Fitting an antibody to a MOSC domain-containing protein

A valine in a loop, with only a glycine after it, offers a small hydrophobic knob on the target, a MOSC domain-containing protein from Arsenicicoccus. The sequence used may be just one domain of that protein, and the binder is an antibody Fv. Every structure and every change in binding described here is predicted, not measured.

Target: MATSVAPAWTLTGINVYPVKGEPGRSLRQAVLTDSGLVGDRAKKRPLLVATSRQADGDLRANLVVDMTDEELDGLQGQELRIGDVVVRLGARPSACDGLYAETVQGGDVLVGDRARVVRCCASF

Starting antibody: VH: QVQLVQSGAEVKKPGASVKVSCKASGYTDDFYIINWMRQAPGQGLEWMGWIDFVLDFPKYADKFQGRVTFTLDTSISTAYMELSRLRSDDTAVYYCARNVGKSLFPPFYWGQGTLVTVSS VL: DVVMTQSPLSLPVTLGQPASISCRSSQSFNERYTWNRLHWYLQKPGQSPQLLIYKVSNRASGVPDRFSGSGSGTDFTLKISRVEAEDVGVYYCMQAVNVKATFGQGTKLEIK

Here is the predicted structure of the unmutated complex.
Amino acid sequence: MATSVAPAWTLTGINVYPVKGEPGRSLRQAVLTDSGLVGDRAKKRPLLVATSRQADGDLRANLVVDMTDEELDGLQGQELRIGDVVVRLGARPSACDGLYAETVQGGDVLVGDRARVVRCCASF
Amino acid sequence: QVQLVQSGAEVKKPGASVKVSCKASGYTDDFYIINWMRQAPGQGLEWMGWIDFVLDFPKYADKFQGRVTFTLDTSISTAYMELSRLRSDDTAVYYCARNVGKSLFPPFYWGQGTLVTVSS
Amino acid sequence: DVVMTQSPLSLPVTLGQPASISCRSSQSFNERYTWNRLHWYLQKPGQSPQLLIYKVSNRASGVPDRFSGSGSGTDFTLKISRVEAEDVGVYYCMQAVNVKATFGQGTKLEIK
Repeated sequence: MATSVAPAWTLTGINVYPVKGEPGRSLRQAVLTDSGLVGDRAKKRPLLVATSRQADGDLRANLVVDMTDEELDGLQGQELRIGDVVVRLGARPSACDGLYAETVQGGDVLVGDRARVVRCCASF
Repeated sequence: QVQLVQSGAEVKKPGASVKVSCKASGYTDDFYIINWMRQAPGQGLEWMGWIDFVLDFPKYADKFQGRVTFTLDTSISTAYMELSRLRSDDTAVYYCARNVGKSLFPPFYWGQGTLVTVSS
Repeated sequence: DVVMTQSPLSLPVTLGQPASISCRSSQSFNERYTWNRLHWYLQKPGQSPQLLIYKVSNRASGVPDRFSGSGSGTDFTLKISRVEAEDVGVYYCMQAVNVKATFGQGTKLEIK
């Protein structure tokens, strides 16, 4: 990043997939818990974060941010604040785009929330 | 304009259960999350948990896990809190509350409270 | 696991004078994430609690501007610039951590 202002992004999508293999549901607002989004089915890796480009395909992402793919990839291992929640971005899925995430601080998420890095200087 | 009206006072014996109702009126289309709190006489407020009214998904405070159940009857816009295996230290005023919008916290609209007395 | 500690627990104040109530969170590992999840309530005698301040410093609808909130990390303060008779009651802080809430033990404000 070549600016004097830390980058900030926008949460553009919130999606839940209550039933495996069936169409998901787009939400304007949801509750994020340590088990993922309320209304999503139970999964070992309950939260998938993706860019708008990645989500435009068939990717079943929970949180969609207006980053480039390169920006999201560069945040692996970092904590991302979205409104008043915080997630830690983790590994890539083996079979698809995006990054898994885990909840650091749960609460409400809303489409339009500002997203920014809250933990820098990690060895990633 | 949102109003939460709770059921009346109850007297129970130790070991029994109690079920408190919380009926929403006004513009209930925005009624998604109900928080439950209690307050023992002369004591402070204690959070018991919440239920997502739309998804029928409860979250309980650890202290009450296994003893409390939150339920809904959406046809009459009513949430319920049931507390089982009552003890004398469960004597308290029980409150339901919700935020202005769909958010969990902070609760803004509070019911009038329901006194539950557990006689020793 | 979070404990919210209020100070003082009893606050006698002369009418028209300022008052200050502090609230400290025991949660230290995520201090940078809790500052926006602290709220204040007033419970007047015989009434349900009413929201005064949300997210540290925002006054709820209908709350007079003599009430203000501040703080960060683990330490938060509610101030009343000039106490009025209607301000009598018990003040509670509440912190939301993740999807759980914890109240402080309360501060009883009385007029001397």

That valine is target V38. Antibody residues are marked VH or VL and numbered sequentially along each chain. Each round makes substitutions in the parent sequence, the best design so far. The starting antibody has no reliable placement on the target.

Problem 1. What does VH K102→A/VL R37→S do? It removes positive charges from CDR-H3 and CDR-L1, where no contacts can yet be assigned.

Solution. The variant comes out behind in the prediction and is set aside. It also lacks a dependable pose, so contacts cannot explain the loss.

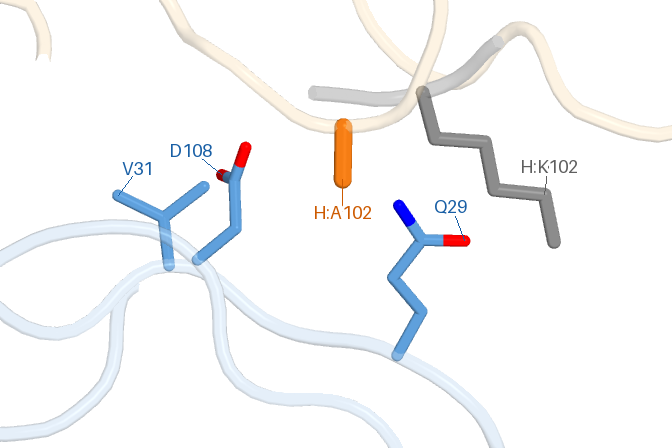
VH K102→A near target Q29, V31 and D108, with the old side chain in gray, the new one in orange and the target's residues in blue. In every panel, a dashed line is a polar contact in that particular model; a bond that most other predictions lack is treated as absent in the text.

Problem 2. How does VH L55→S/VL Y33→L fare? A CDR-H2 leucine becomes small and polar, and a CDR-L1 tyrosine becomes aliphatic. Neither has a known partner.

Solution. The modelled interaction gets weaker, and the parent sequence stays. With the placement still uncertain, neither substitution can be singled out.

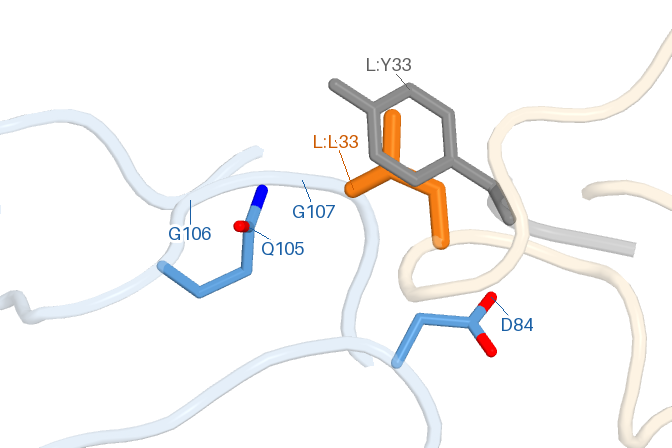
VL Y33→L near target D84, Q105, G106 and G107, with the old binder laid onto the new pose.

Problem 3. VL T34, in CDR-L1, likewise has no assignable contacts. What follows from VL T34→G?

Solution. This design scores above the start and becomes the parent sequence. The antibody now takes a definite position, with VL G34 just grazing target R81. So faint a contact hardly explains the gain. Glycine may let the loop bend in a way that branched threonine resists, or may simply clear room for its neighbours.

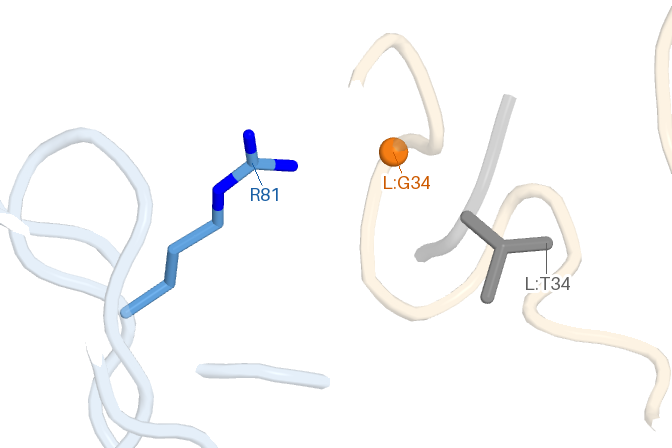
VL T34→G beside target R81, with the old binder laid onto the new pose.

Problem 4. VH K102 now lies against target Q29 and L110 and has a backbone hydrogen bond to that glutamine. VL V99, in CDR-L3, rests on target T33. What is the effect of VH K102→G/VL V99→L?

Solution. By the model, the variant is far less likely to bind, and it is dropped. The defined pose disappears. Lost lysine packing, a looser CDR-H3 or crowding by leucine could each be responsible, and this pair cannot separate them.

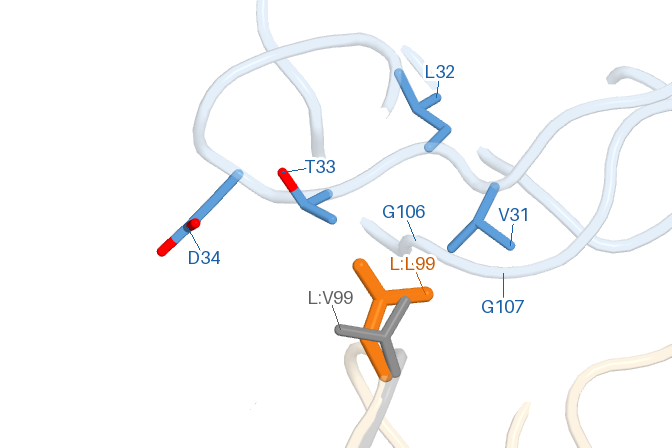
VL V99→L near target T33, G106 and G107, with the variant laid onto the earlier design's pose.

Problem 5. What about VL V99→L alone, which enlarges the side chain against target T33 and leaves the lysine in place?

Solution. It is computed to be strongly unfavorable, so valine stays. This substitution is enough by itself to unsettle the complex. Leucine is longer and branches farther from the backbone, which suggests that the space here is tight and that shape matters as well as hydrophobicity.

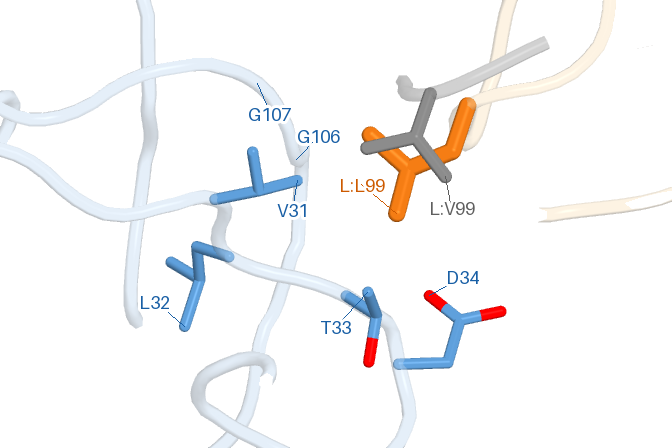
VL V99→L among target V31, L32, T33, D34, G106 and G107.

Problem 6. VH F57, in CDR-H2, leans on target V38, while VL E31, in CDR-L1, has no consistent partner. What happens with VH F57→Y/VL E31→Y?

Solution. The modelled interaction gets much weaker, and neither tyrosine is kept. No trustworthy pose remains to inspect. The cause could be the added hydroxyl in VH, the exchange of a negative charge for a bulky ring in VL, or both.

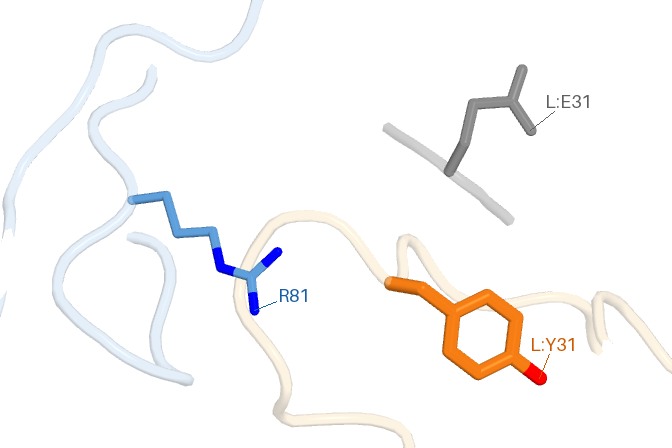
VL E31→Y near target R81, with the variant laid onto the earlier design's pose.

Problem 7. VH L55 touches target V38. VH L104, in CDR-H3, sits against target V31 and makes a backbone hydrogen bond to target D108. How does VH L55→F/VH L104→V compare?

Solution. The pair comes out ahead in the prediction, and both substitutions are carried forward. VH F55 spreads across target L27, V38 and G39, while VH V104 keeps the contacts that leucine made. Target Q29 loses its packing with VH F31 and its hydrogen bond with VH K102. The ring's wider hydrophobic coverage is a plausible source of the gain, although the valine may contribute too.

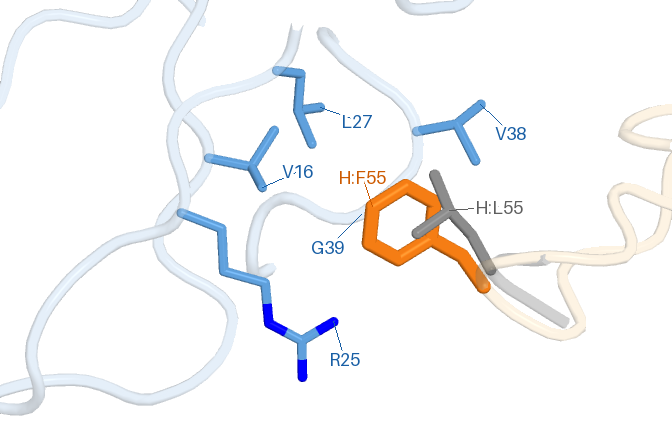
VH L55→F beside target V16, R25, L27, V38 and G39.

Problem 8. VL W35, in CDR-L1, lies against target D84. What does VL W35→R do next to that acidic residue?

Solution. The prediction is essentially unchanged, and the parent sequence keeps tryptophan. The arginine finds no lasting contact with the target, so a nearby opposite charge does not guarantee a salt bridge. The tryptophan's contact also seems to be worth little.

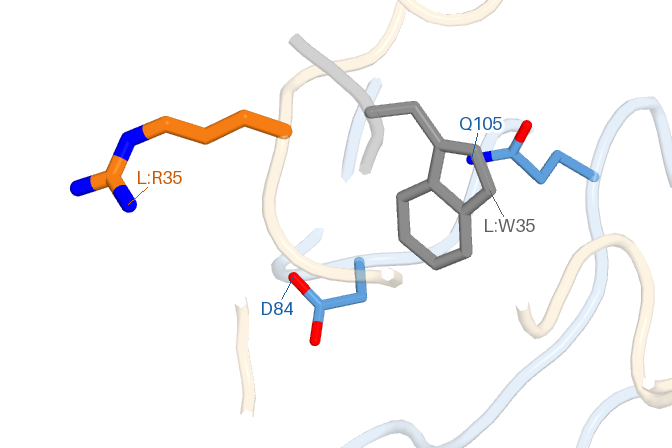
VL W35→R near target D84 and Q105.

Problem 9. VH F55 covers target L27, V38 and G39. What comes of VH F55→S?

Solution. The variant scores far below the parent sequence and is discarded. The antibody can no longer be placed with confidence. Serine is probably too small and polar to cover this hydrophobic patch, a reading consistent with the paired substitutions of rounds 2 and 7.

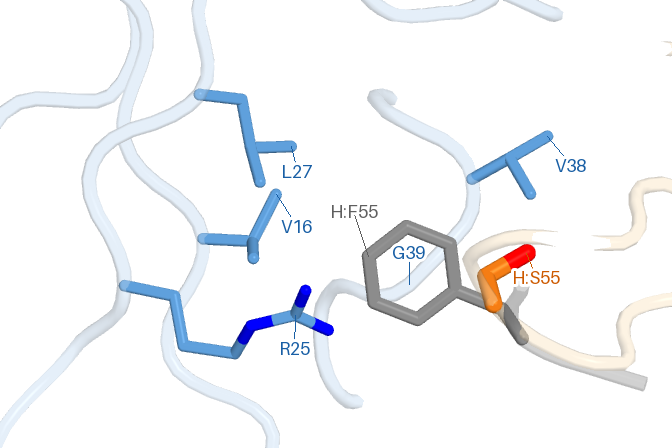
VH F55→S beside target V16, R25, L27, V38 and G39.

Problem 10. The nearby VH F57 also touches target V38. How does VH F57→V fare?

Solution. It comes out about level in the prediction and is not adopted. Valine still reaches target V38, so a smaller hydrophobic side chain apparently serves as well as a ring here.

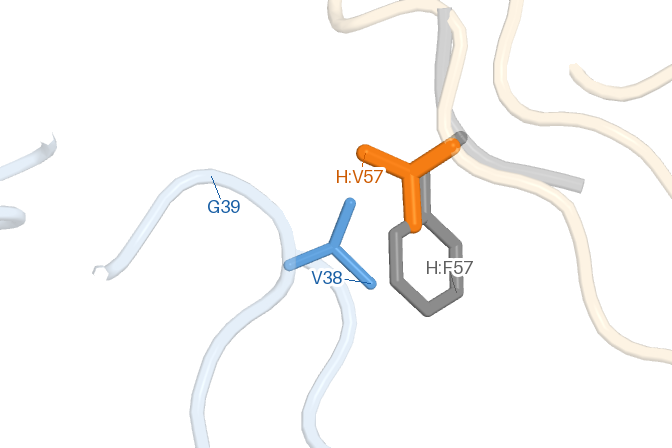
VH F57→V next to target V38 and G39.

Problem 11. What if the same ring on target V38 gains a hydroxyl, through VH F57→Y alone?

Solution. Predicted binding hardly moves, and phenylalanine remains. Tyrosine keeps the contact with target V38. Elsewhere, VH F31 settles against target Q29 and V31, and VH K102 recovers its backbone hydrogen bond to target Q29, without any clear benefit. This points toward VL E31→Y as the trouble in round 6, though the parent sequence has changed since then.

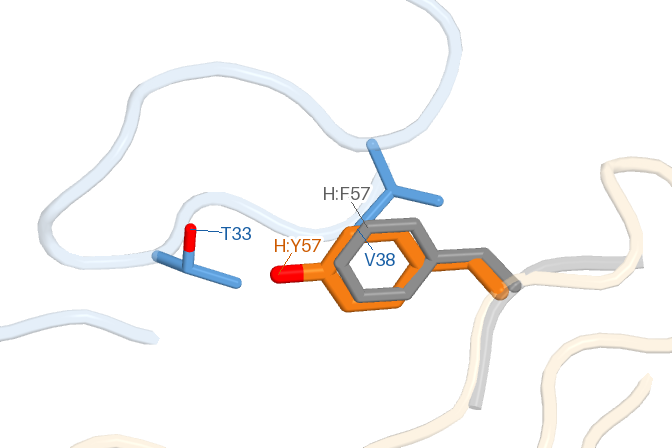
VH F57→Y next to target T33 and V38.

Problem 12. VH V54, in CDR-H2, makes no regular contact with the target. What is the effect of VH V54→E?

Solution. The modelled interaction gets stronger, and glutamate enters the parent sequence. VH E54 forms a salt bridge with target R25. The likely explanation is that a longer, acidic side chain reaches a positive charge beside the hydrophobic patch, giving an idle position a partner.

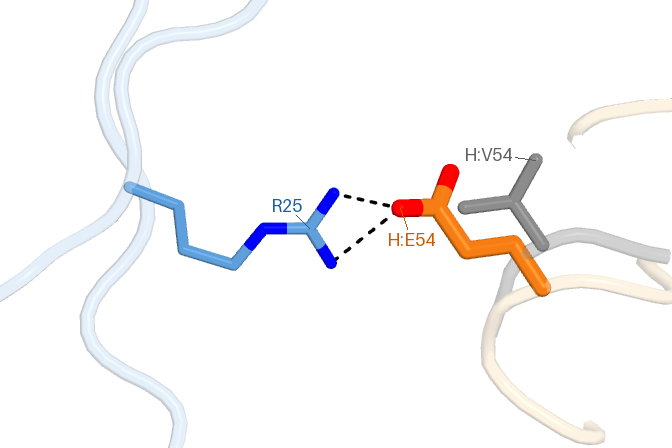
VH V54→E beside target R25.

Problem 13. VH K102 now only brushes target Q29 and D108. What happens with VH K102→G by itself?

Solution. The variant falls far behind in the prediction, so lysine is retained. The complex loses its settled arrangement, which such light contacts do not explain. Glycine may make CDR-H3 too flexible. The alanine variant in round 1 also lost, albeit with a second substitution, so the lysine's length or charge may matter as well.

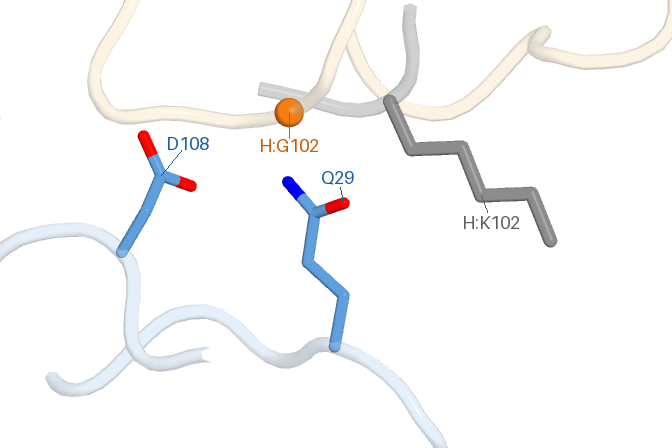
VH K102→G near target Q29 and D108, with the variant laid onto the earlier design's pose.

Problem 14. In CDR-L1, VL R32 lies against target E79 and V104 and forms a salt bridge with the glutamate. VL R37 both touches and pairs its charge with target D84. What does VL R32→N/VL R37→I do?

Solution. The computed result is roughly a tie, and the arginines stay. Both salt bridges go, but VL N32 makes a backbone hydrogen bond to target R81, and VL I37 still rests on target D84. VL Y33 gains packing with target V104 and a backbone hydrogen bond to target Q105. These contacts may compensate, or the salt bridges may have been worth little, as is common where water competes for the charges.

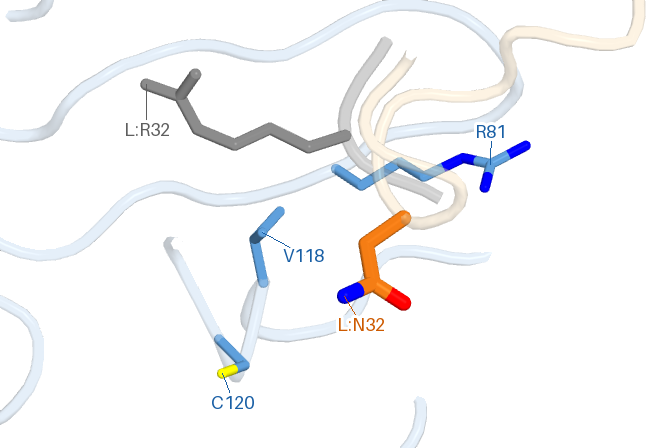
VL R32→N near target R81, V118 and C120, with the old binder laid onto the new pose.

Problem 15. VL N98, in CDR-L3, makes a hydrogen bond to the backbone of target G106. How does VL N98→Y compare?

Solution. It is much less likely to bind, by the model, and is not kept. No convincing pose survives. Asparagine's short amide suits a close approach to a backbone, whereas tyrosine probably cannot reproduce that bond or fit its ring into the same space.

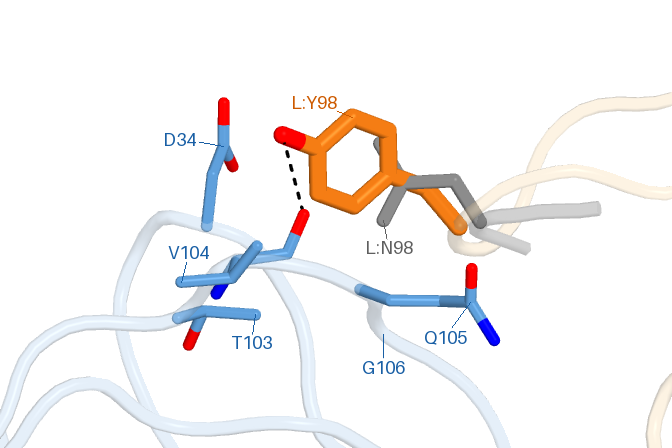
VL N98→Y near target D34, T103, V104, Q105 and G106.

The best design overall is the one from round 12, carrying VH V54→E/VH L55→F/VH L104→V/VL T34→G. It comes out far ahead of the start in the prediction, and confidence in its modelled interface is moderate.

Final antibody: VH: QVQLVQSGAEVKKPGASVKVSCKASGYTDDFYIINWMRQAPGQGLEWMGWIDFEFDFPKYADKFQGRVTFTLDTSISTAYMELSRLRSDDTAVYYCARNVGKSVFPPFYWGQGTLVTVSS VL: DVVMTQSPLSLPVTLGQPASISCRSSQSFNERYGWNRLHWYLQKPGQSPQLLIYKVSNRASGVPDRFSGSGSGTDFTLKISRVEAEDVGVYYCMQAVNVKATFGQGTKLEIK

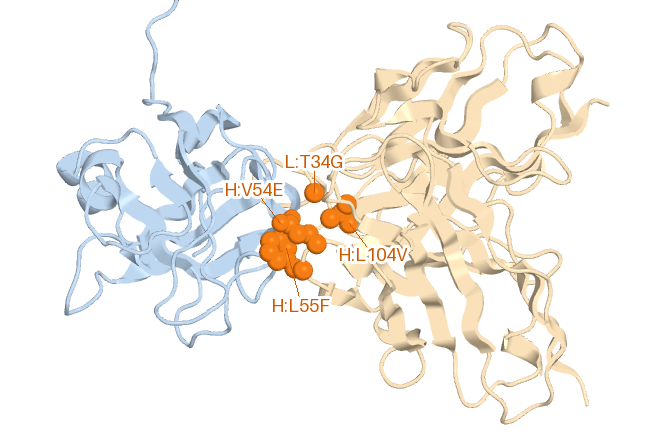
The whole final complex, with the target in pale blue, the binder in pale orange and the side chains that differ from the start as orange spheres.

What, then, does this target want from a binder? The predictions favor a large hydrophobic side chain, such as phenylalanine, at VH 55 over target L27, V38 and G39, with glutamate at VH 54 to meet target R25. VH 57 also covers target V38 but accepts phenylalanine, tyrosine or valine. VH W50 and V104 rest on target V31, and CDR-H3 adds hydrogen bonds to target Q29 and D108, with lysine preferred at VH 102.

In VL, the predictions favor glycine at 34, which in the final model has a backbone hydrogen bond to target Q105, and compact residues in CDR-L3: asparagine at 98 for target G106 and valine at 99 against target G107. VL E31 ends up in a salt bridge with target R116 and is probably worth keeping, while VL 32, 35 and 37 tolerate the replacements tried. The changes to avoid, by the model, are serine at VH 55, glycine at VH 102 and added bulk at VL 98 or 99.